User: The target is a DsrE/DsrF-like family protein from the Asgard group.

Target sequence: MRKQLFVLFNFNKGIFTHILLNVLDLAEKGYEAGVIFESEACKFVKEFEGKKFKKFEQVKEKKLIYAVCEVCAKSMNALDSARRQGLPINGELSGHPPLRSWIKLDYDVMLI

Starting antibody Fv, numbered sequentially along each chain: VH: EVQLVESGGGLVQPGGSLRLSCAASGYSIDNYPTHWVRQAPGKGLEWIGGIREAIGYKIFSPKFKGRFTISADTSKNTAYLQMNSLRAEDTAVYYCARDEIGWLLPYWGQGTLVTVSS VL: DIQMTQSPSSLSASVGDRVTITCRASSSELVSEVHWYQQKPGKAPKLLIYSTSKLQSGVPSRFSGSRSGTDFTLTISSLQPEDFATYYCQQTYGFPTFGQGTKVEIK

The predicted pose of the binder on its target:
């Protein structure tokens, strides 16, 4: 079965919402799907901490956030927020999550 | 057939160190997180941390950060729990379990006992 | 961070009894589902119910799970001799936590 990784760079709320909707739908239909927060999109982690955004809360509970970029979250003042929420932080590639790991495991990778 | 087998438990003095192994078979640990969960005698289940080394996924309970570390060797299909500065309250059975994504744990090892005593 | 409180902590029951165990989260709006495990002495936990109400493969249909308001419930419709065990709920929001357990004993 196909495996989908969304890597979210864009700080656009509409895009964020559509990614959350699709990640949840894919997971409920038995696909493996997840999201990595990169760049300015790391701001969403802090912005929605404690805000009861249902789709974001569901993605967090189901553990469909595969990584938050360490360096980017730090730059966006979201690193402590990611830690408080128990989100995985990855900085293995000079402070960023490497894509090669996912490619090696045959994920379809979408940078948005 | 999915199996997990813990090893490396035993008697250790306070302040000592011990390394536990979780050997997986019937699947690749590249594809699923592996978690460590402990249970002190007569007590409940306590999650320690999880790892999926192939993708750099590692998550720890804040309670254990600093004294315990988790690692994995994907070429040996084995996860490890390194325990340092052990105390009497670390006496427990230590389990590893396969995560089906989302901390759903249908597969557990048999457990390995760690006793921290003078 | 989220504590799961099980009720009761223990109970005594006879074969054939209907048994109900509840589990409540300290932050009920953050926890939308739980998983249930059975553990017998000297054995690893065994998954029974996942995502609140879904029966794990190979688990007898006398086990069921549900949610009502802030309470998650495990029900055994007709207790069998092999069901005397300790039962744990598990939540997965943030850092996963288990309830303290409910021991079901023979009366």
């Amino acid at each position: 079965m196909r495996k989908q990784l969304f890597v979210l760079f864009n700080f656009n709320k509409g895009i964020f919402t559509h990614i959350l909707l699709n990640v949840l739908d894919l997971a409920e239909k038995g696909y493996e799907a997840g999201v990595i927060f990169e760049s300015e999109a790391c701001k969403f982690v802090k912005e929605f901490e404690g805000k009861k955004f249902k789709k974001f809360e569901q993605v967090k509970e189901k553990k469909l956030i595969y990584a938050v970029c360490e360096v980017c979250a730090k730059s966006m003042n979201a690193l402590d927020s990611a830690r408080r929420q128990g989100l995985p932080i990855n900085g293995e590639l000079s402070g960023h999550p490497p894509l090669r790991s996912w490619i090696k495991l045959d994920y379809d990778v979408m940078l948005i | 057939e999915v199996q997990l087998v813990e090893s490396g438990g035993g008697l250790v003095q306070p302040g000592g160190s011990l390394r536990l192994s979780c050997a997986a078979s019937g699947y690749s640990i590249d594809n699923y997180p592996t978690h460590w969960v402990r249970q002190a005698p007569g007590k409940g289940l306590e999650w320690i941390g999880g790892i999926r080394e192939a993708i750099g996924y590692k998550i720890f309970s804040p309670k254990f950060k600093g004294r315990f570390t988790i690692s994995a060797d994907t070429s040996k299909n084995t996860a490890y729990l390194q325990m340092n500065s052990l105390r009497a309250e670390d006496t427990a059975v230590y389990y590893c379990a396969r995560d089906e994504i989302g901390w759903l744990l249908p597969y557990w090892g048999q457990g390995t006992l760690v006793t921290v005593s003078s | 961070d989220i504590q799961m409180t099980q009720s009761p902590s223990s109970l005594s029951a006879s074969v054939g009894d209907r048994v109900t165990i509840t589990c409540r989260a300290s932050s009920s709006e953050l926890v939308s589902e739980v998983h249930w495990y059975q553990q017998k002495p000297g054995k690893a936990p065994k998954l029974l119910i996942y995502s609140t109400s879904k029966l794990q493969s190979g688990v007898p249909s006398r086990f069921s799970g549900s949610r009502s308001g802030t309470d998650f419930t495990l029900t055994i419709s007709s207790l069998q001799p092999e069901d005397f065990a300790t039962y744990y709920c598990q939540q997965t929001y943030g850092f996963p936590t288990f309830g303290q357990g409910t021991k079901v004993e023979i009366k």

Advisor: Every structure and outcome here reflects a computed view of the interface, not a laboratory measurement.

User: What happens with light-chain Gly94Glu?

Advisor: This edit is expected to reduce affinity sharply. In the starting design, this CDR-L3 glycine hydrogen-bonds through its backbone to the target's Lys63. With glutamate there, the complex can no longer be modelled reliably. Glycine fits tight spaces and allows unusual backbone angles, and either property may matter here. The starting design remains the template.

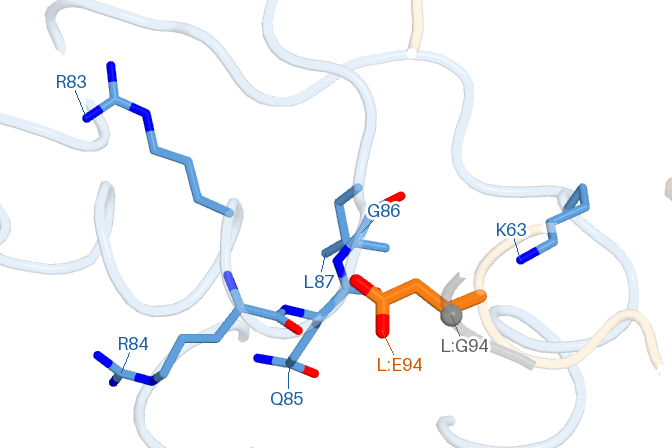
Light-chain Gly94Glu is overlaid on the earlier pose near the target's Lys63 and Arg83 to Leu87, with the old side chain gray, the new one orange and target residues blue. The close-ups each come from a single predicted structure, whose polar contacts are dashed; the text goes by what most predictions agree on, which may be fewer bonds.

User: And light-chain Phe95Tyr, next door?

Advisor: The variant is expected to be a much weaker binder. The phenylalanine rests against the target's Gly86, whereas tyrosine leaves the binding arrangement uncertain. The only addition is a hydroxyl, so the ring may sit where there is no room or partner for a polar tip.

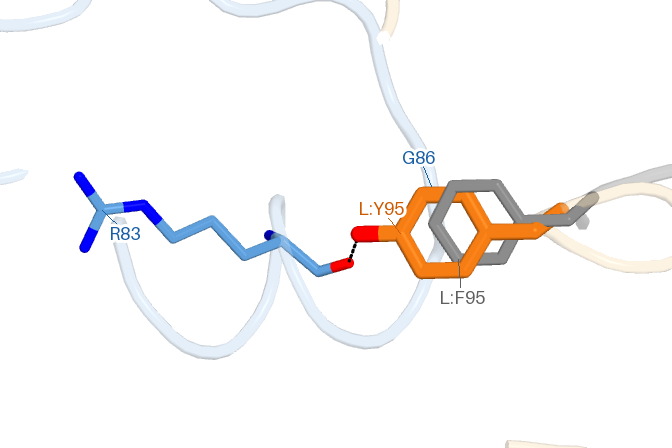
Light-chain Phe95Tyr is shown with the target's Arg83 and Gly86.

User: What does heavy-chain Pro33Val do?

Advisor: It is expected to enhance affinity, and this variant becomes the template. Neither residue makes lasting contact with the target from this CDR-H1 position, but other contacts appear. Heavy-chain Tyr57 meets the target's Tyr66, heavy-chain Ile59 meets the target's Pro88, and heavy-chain Gly102 forms a backbone-to-backbone hydrogen bond with the target's Lys62. Removing proline's constraint may let the neighbouring loops settle more closely.

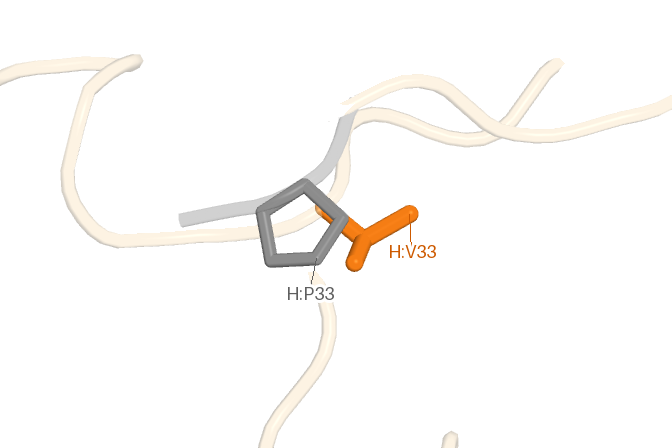
Heavy-chain Pro33Val is shown, with no target residue near enough to draw.

User: How does heavy-chain Ile101Leu fare?

Advisor: A large drop in affinity is expected. This CDR-H3 isoleucine only grazes the target's Tyr31, Lys62 and Leu64, and leucine brushes just the latter two. Yet the antibody shifts, and heavy-chain Arg52, Ile55 and Gly102 lose their hydrogen bonds to the target's Tyr107, Asn90 and Lys62, respectively. The gains, including a salt bridge from heavy-chain Asp99 to the target's Lys63, do not make up for this. Isoleucine's branching near the backbone may help shape the loop.

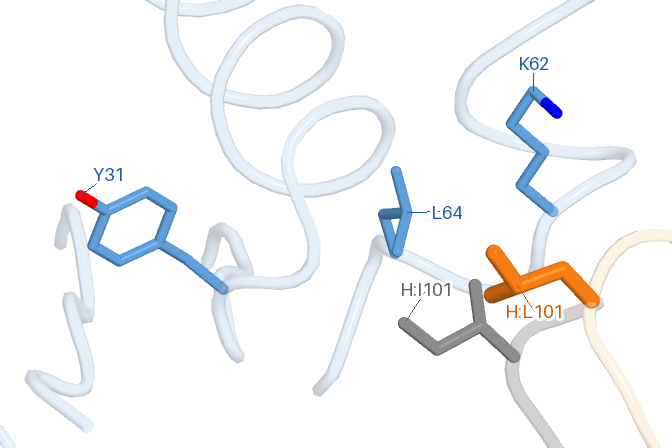
Heavy-chain Ile101Leu is shown with the target's Tyr31, Lys62 and Leu64.

User: What about heavy-chain Tyr57Glu?

Advisor: Glutamate is expected to make a far weaker binder. The CDR-H2 tyrosine lies against the target's Tyr66 and Pro88, while glutamate keeps only the proline contact. Heavy-chain Arg52 also loses its salt bridge to the target's Glu32. A negative charge probably suits this largely nonpolar patch poorly.

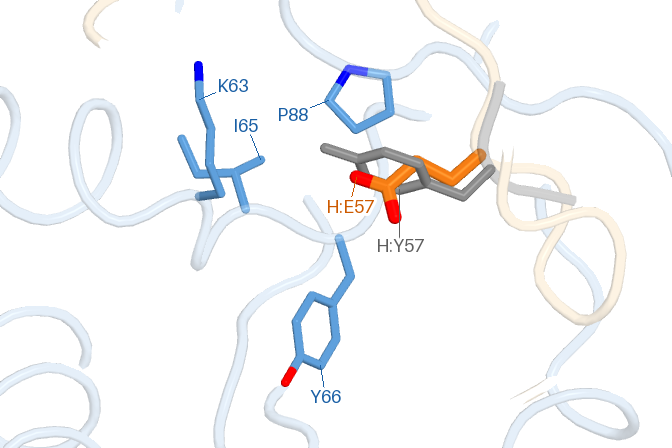
Heavy-chain Tyr57Glu is shown with the target's Lys63, Ile65, Tyr66 and Pro88.

User: What is the prediction for light-chain Gly94Phe?

Advisor: Affinity is expected to fall steeply. The template has the glycine's backbone bond to the target's Lys63, but the variant has no dependable binding arrangement. Since an uncharged ring fares as poorly as glutamate, charge alone is unlikely to be the problem.

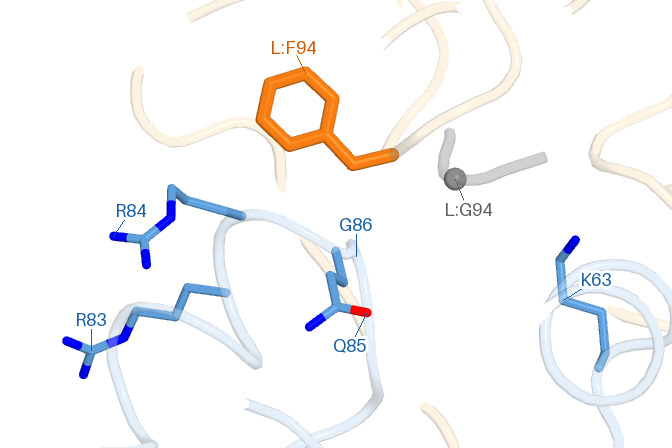
Light-chain Gly94Phe is shown with the target's Lys63 and Arg83 to Gly86.

User: And light-chain Tyr93Thr?

Advisor: This is expected to be a much weaker binder. The CDR-L3 tyrosine lies along the target's helical Glu57, Lys60 and Glu61, and hydrogen-bonds to the first two. With threonine, the antibody's placement becomes uncertain. Threonine keeps a hydroxyl, but probably lacks the reach and broad face needed to cover those long side chains.

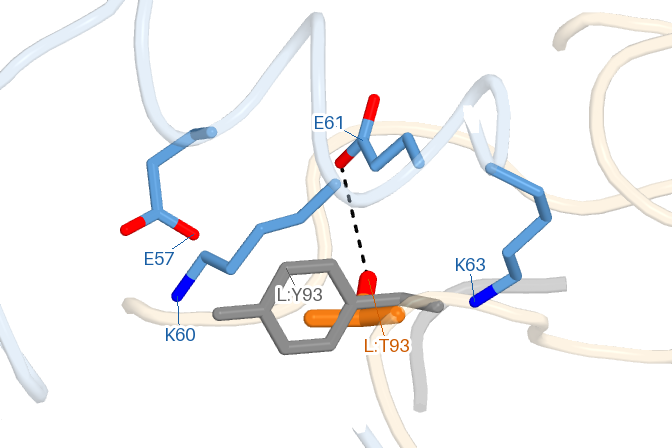
Light-chain Tyr93Thr is shown with the target's Glu57, Lys60, Glu61 and Lys63.

User: What comes of heavy-chain Gly102Phe?

Advisor: It is expected to reduce affinity greatly. The CDR-H3 glycine's backbone bond to the target's Lys62 gives way to a ring resting on the target's Glu61, and the antibody moves. Heavy-chain Arg52 loses its bond to the target's Tyr107. Heavy-chain Ile55 trades its bond to the target's Asn90 and its side-chain contact with Trp102 for contacts with the target's Tyr66 and Tyr107 and a backbone bond to that tryptophan. Phenylalanine seems to displace the interface while offering the glutamate no hydrogen bond in return.

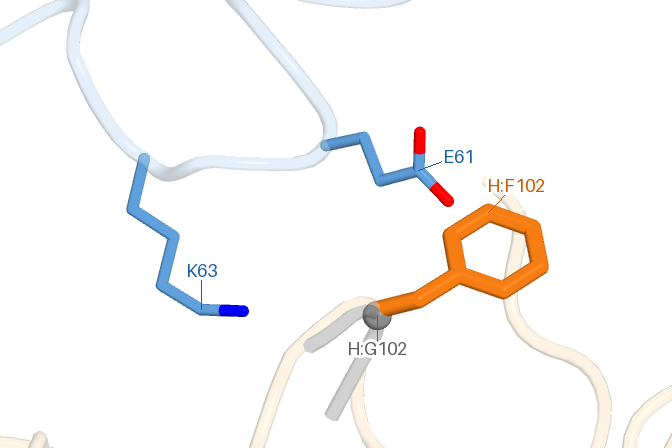
Heavy-chain Gly102Phe is shown near the target's Glu61 and Lys63, with the old binder overlaid on the new pose.

User: How about heavy-chain Arg52Lys?

Advisor: Lysine is expected to reduce affinity. The CDR-H2 arginine forms a salt bridge with the target's Glu32 and a hydrogen bond with its Tyr107, while lysine holds no lasting contact. The antibody shifts, and heavy-chain Ile55 and Tyr57 change partners. Positive charge alone appears insufficient, and arginine's longer, forked tip is probably what spans the two target residues.

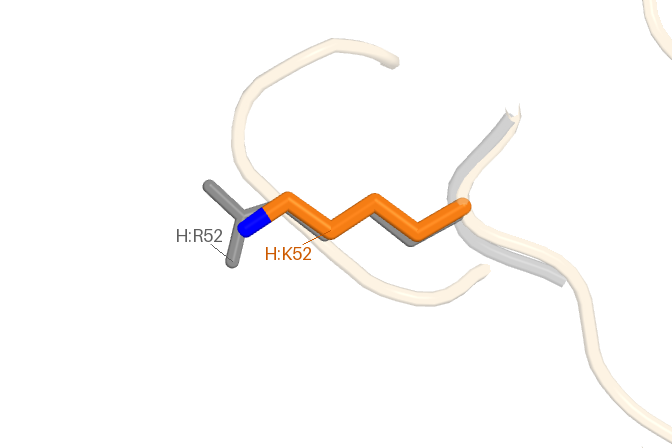
Heavy-chain Arg52Lys is shown with the old binder overlaid on the new pose and no target residue near enough to draw.

User: What does heavy-chain Gly102Trp give?

Advisor: Affinity is expected to stay about the same, so the template keeps glycine. As with phenylalanine, the backbone bond to the target's Lys62 disappears, the antibody moves, and the bonds from heavy-chain Arg52 and Ile55 to the target's Tyr107 and Asn90 are lost. However, tryptophan both lies against the target's Glu61 and hydrogen-bonds to it, and heavy-chain Val33 now meets the target's Lys63. Tryptophan's ring NH, which phenylalanine lacks, may help offset the rearrangement.

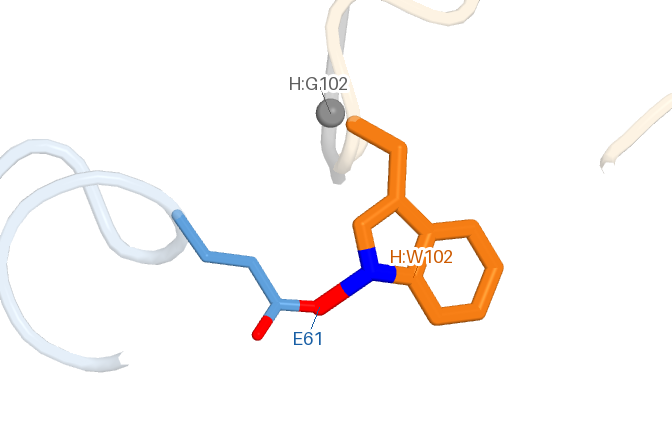
Heavy-chain Gly102Trp is shown near the target's Glu61, with the old binder overlaid on the new pose.

User: And heavy-chain Ile55Phe?

Advisor: A far weaker binder is expected. The CDR-H2 isoleucine nestles against the target's Trp102 and bonds through its backbone to the target's Asn90. Phenylalanine instead lies against the target's Glu32 and Tyr66, with its backbone bonding to that tryptophan. Heavy-chain Arg52, heavy-chain Gly102 and light-chain Ser32 lose bonds to the target's Tyr107, Lys62 and Glu61, respectively. The larger ring seems to disturb the fit across both chains.

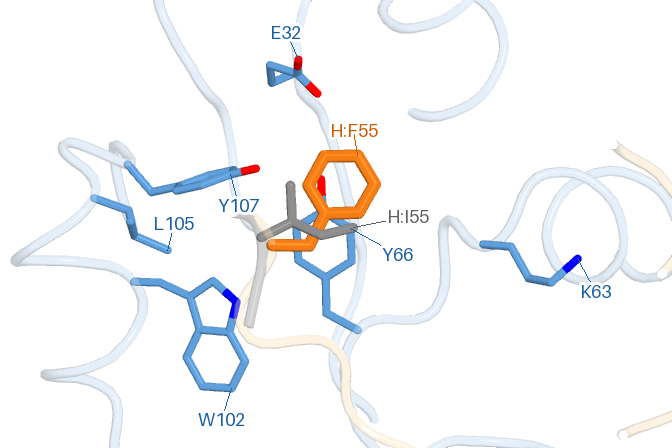
Heavy-chain Ile55Phe is shown with target residues including Glu32, Tyr66, Trp102 and Tyr107, with the old binder overlaid on the new pose.

User: What happens with light-chain Thr52Val?

Advisor: The edit is expected to reduce affinity substantially. Neither residue steadily touches the target from this CDR-L2 position. Light-chain Glu33 gains a contact with the target's Glu61, and heavy-chain Ile59 loses one with its Pro88, but these small changes do not explain so large an effect.

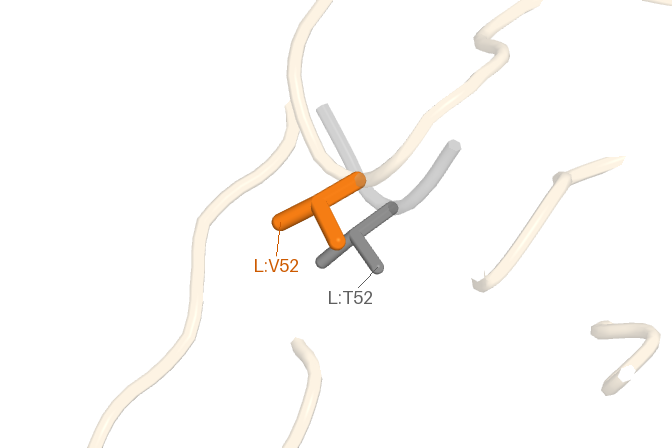
Light-chain Thr52Val is shown, with no target residue near enough to draw.

User: How does heavy-chain Ile59Arg do?

Advisor: This variant is expected to be a much weaker binder. In the template, the CDR-H2 isoleucine sits against the target's Leu87 and Pro88. With arginine, no trustworthy arrangement of the complex emerges. A long, charged side chain is probably a poor match for this nonpolar stretch of loop.

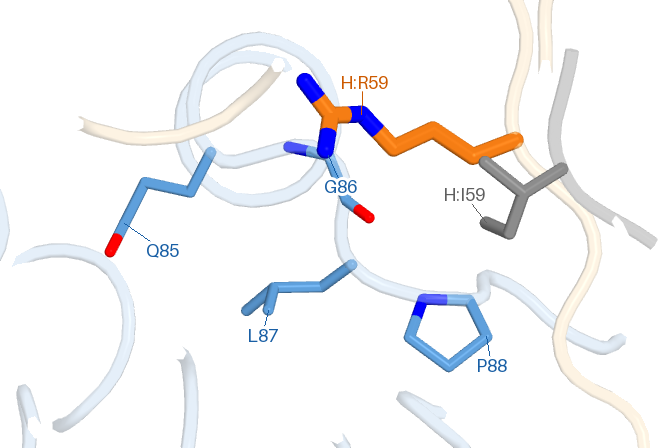
Heavy-chain Ile59Arg is shown with the target's Gln85, Gly86, Leu87 and Pro88.

User: What about light-chain Gly94Asp?

Advisor: A large loss of affinity is expected. Where glycine bonds to the target's Lys63, aspartate leaves the whole placement in doubt, although an acid might seem a natural partner for lysine. Glutamate, phenylalanine and aspartate all behave alike, which suggests a need for glycine's small size or backbone freedom.

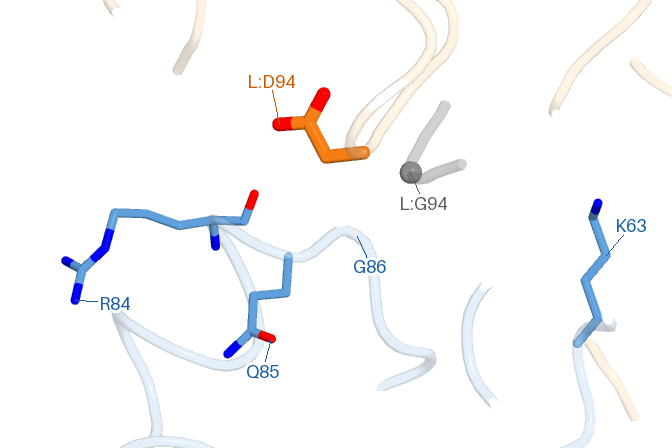
Light-chain Gly94Asp is shown with the target's Lys63, Arg84, Gln85 and Gly86.

User: And heavy-chain Tyr57Leu?

Advisor: Leucine is expected to give a stronger binder, and it joins heavy-chain Val33 in the template. It keeps the contact with the target's Pro88 and gives up the one with its Tyr66. Glutamate does the same with the opposite outcome, so the difference probably lies in chemistry: a compact nonpolar side chain suits the proline's hydrocarbon ring.

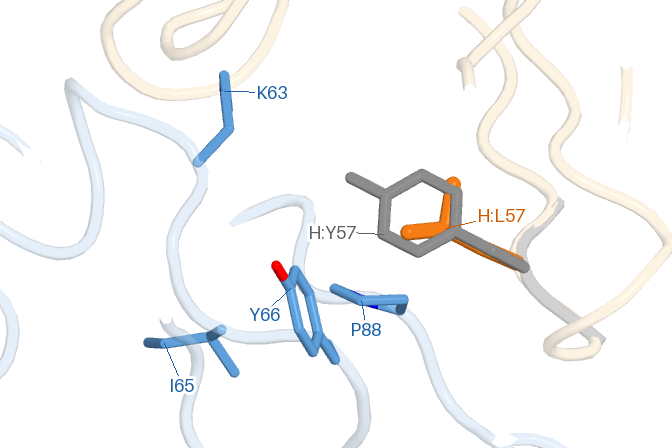
Heavy-chain Tyr57Leu is shown with the target's Lys63, Ile65, Tyr66 and Pro88.

User: What does heavy-chain Leu104Tyr do?

Advisor: It is expected to enhance affinity and is carried into the template. This CDR-H3 position makes no sustained target contact with either side chain, though heavy-chain Ile55 gains one with the target's Tyr66. The benefit may come indirectly through loop support, but the contacts leave the cause open.

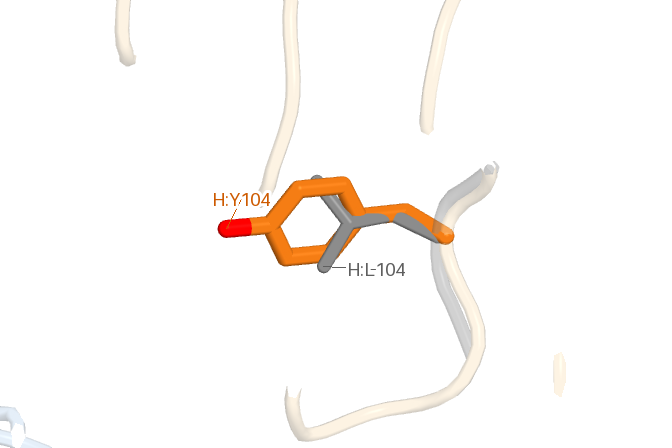
Heavy-chain Leu104Tyr is shown, with no target residue near enough to draw.

User: How does light-chain Lys54Arg compare?

Advisor: Little change in affinity is expected, and the template keeps lysine. Both side chains form a salt bridge from CDR-L2 to the target's Glu28, so either positive group appears to serve.

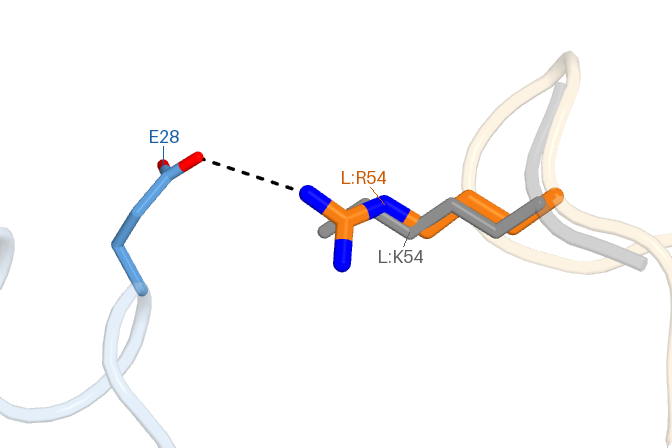
Light-chain Lys54Arg is shown with the target's Glu28.

User: Which design is best overall?

Advisor: The one carrying heavy-chain Pro33Val, Tyr57Leu and Leu104Tyr. It is expected to be a much stronger binder than the starting design, and its interface is modelled with confidence.

Final sequence: VH: EVQLVESGGGLVQPGGSLRLSCAASGYSIDNYVTHWVRQAPGKGLEWIGGIREAIGLKIFSPKFKGRFTISADTSKNTAYLQMNSLRAEDTAVYYCARDEIGWYLPYWGQGTLVTVSS VL: DIQMTQSPSSLSASVGDRVTITCRASSSELVSEVHWYQQKPGKAPKLLIYSTSKLQSGVPSRFSGSRSGTDFTLTISSLQPEDFATYYCQQTYGFPTFGQGTKVEIK

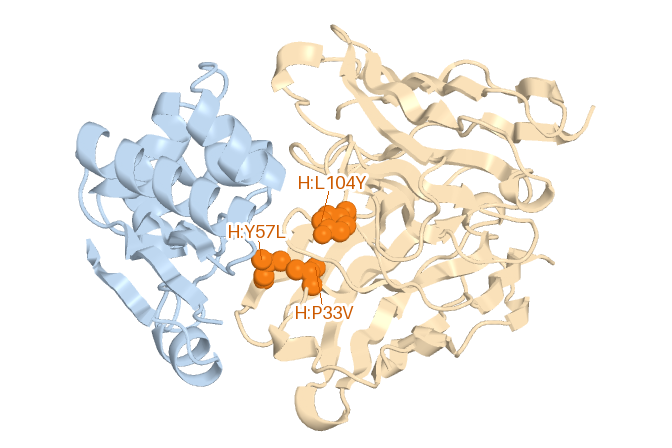
The whole final complex is shown with the target pale blue, the binder pale orange and the side chains that differ from the start as orange spheres.

User: What does this target want from a binder?

Advisor: The predictions favor polar contacts around the target's Glu57 to Lys63, paired with nonpolar contacts at its Pro88, Tyr66 and Trp102.

On the light chain, they favor Tyr93 along the target's helix, Gly94 with its backbone bond to the target's Lys63, and Phe95 against the target's Gly86. Light-chain Ser32, Glu33 and Thr92 add polar bonds to the target's Glu61 to Lys63, and heavy-chain Trp103 rests on that last lysine, though none of these is varied. Light-chain position 54 takes lysine or arginine opposite the target's Glu28.

On the heavy chain, they favor Arg52 spanning the target's Glu32 and Tyr107, and aliphatic side chains beside it: Ile55 against the target's Tyr66 and Trp102, with Leu57 and Ile59 against its Pro88. Heavy-chain position 102 works as glycine or, in a shifted arrangement, tryptophan. Heavy-chain Val33 and Tyr104 appear to help indirectly.

The predictions disfavor glutamate at heavy-chain 57, arginine at heavy-chain 59, phenylalanine at heavy-chain 55 or 102, replacing light-chain Gly94, and shortening light-chain Tyr93. Even conservative edits can be costly: heavy-chain Arg52Lys and Ile101Leu and light-chain Phe95Tyr and Thr52Val are all expected to reduce affinity.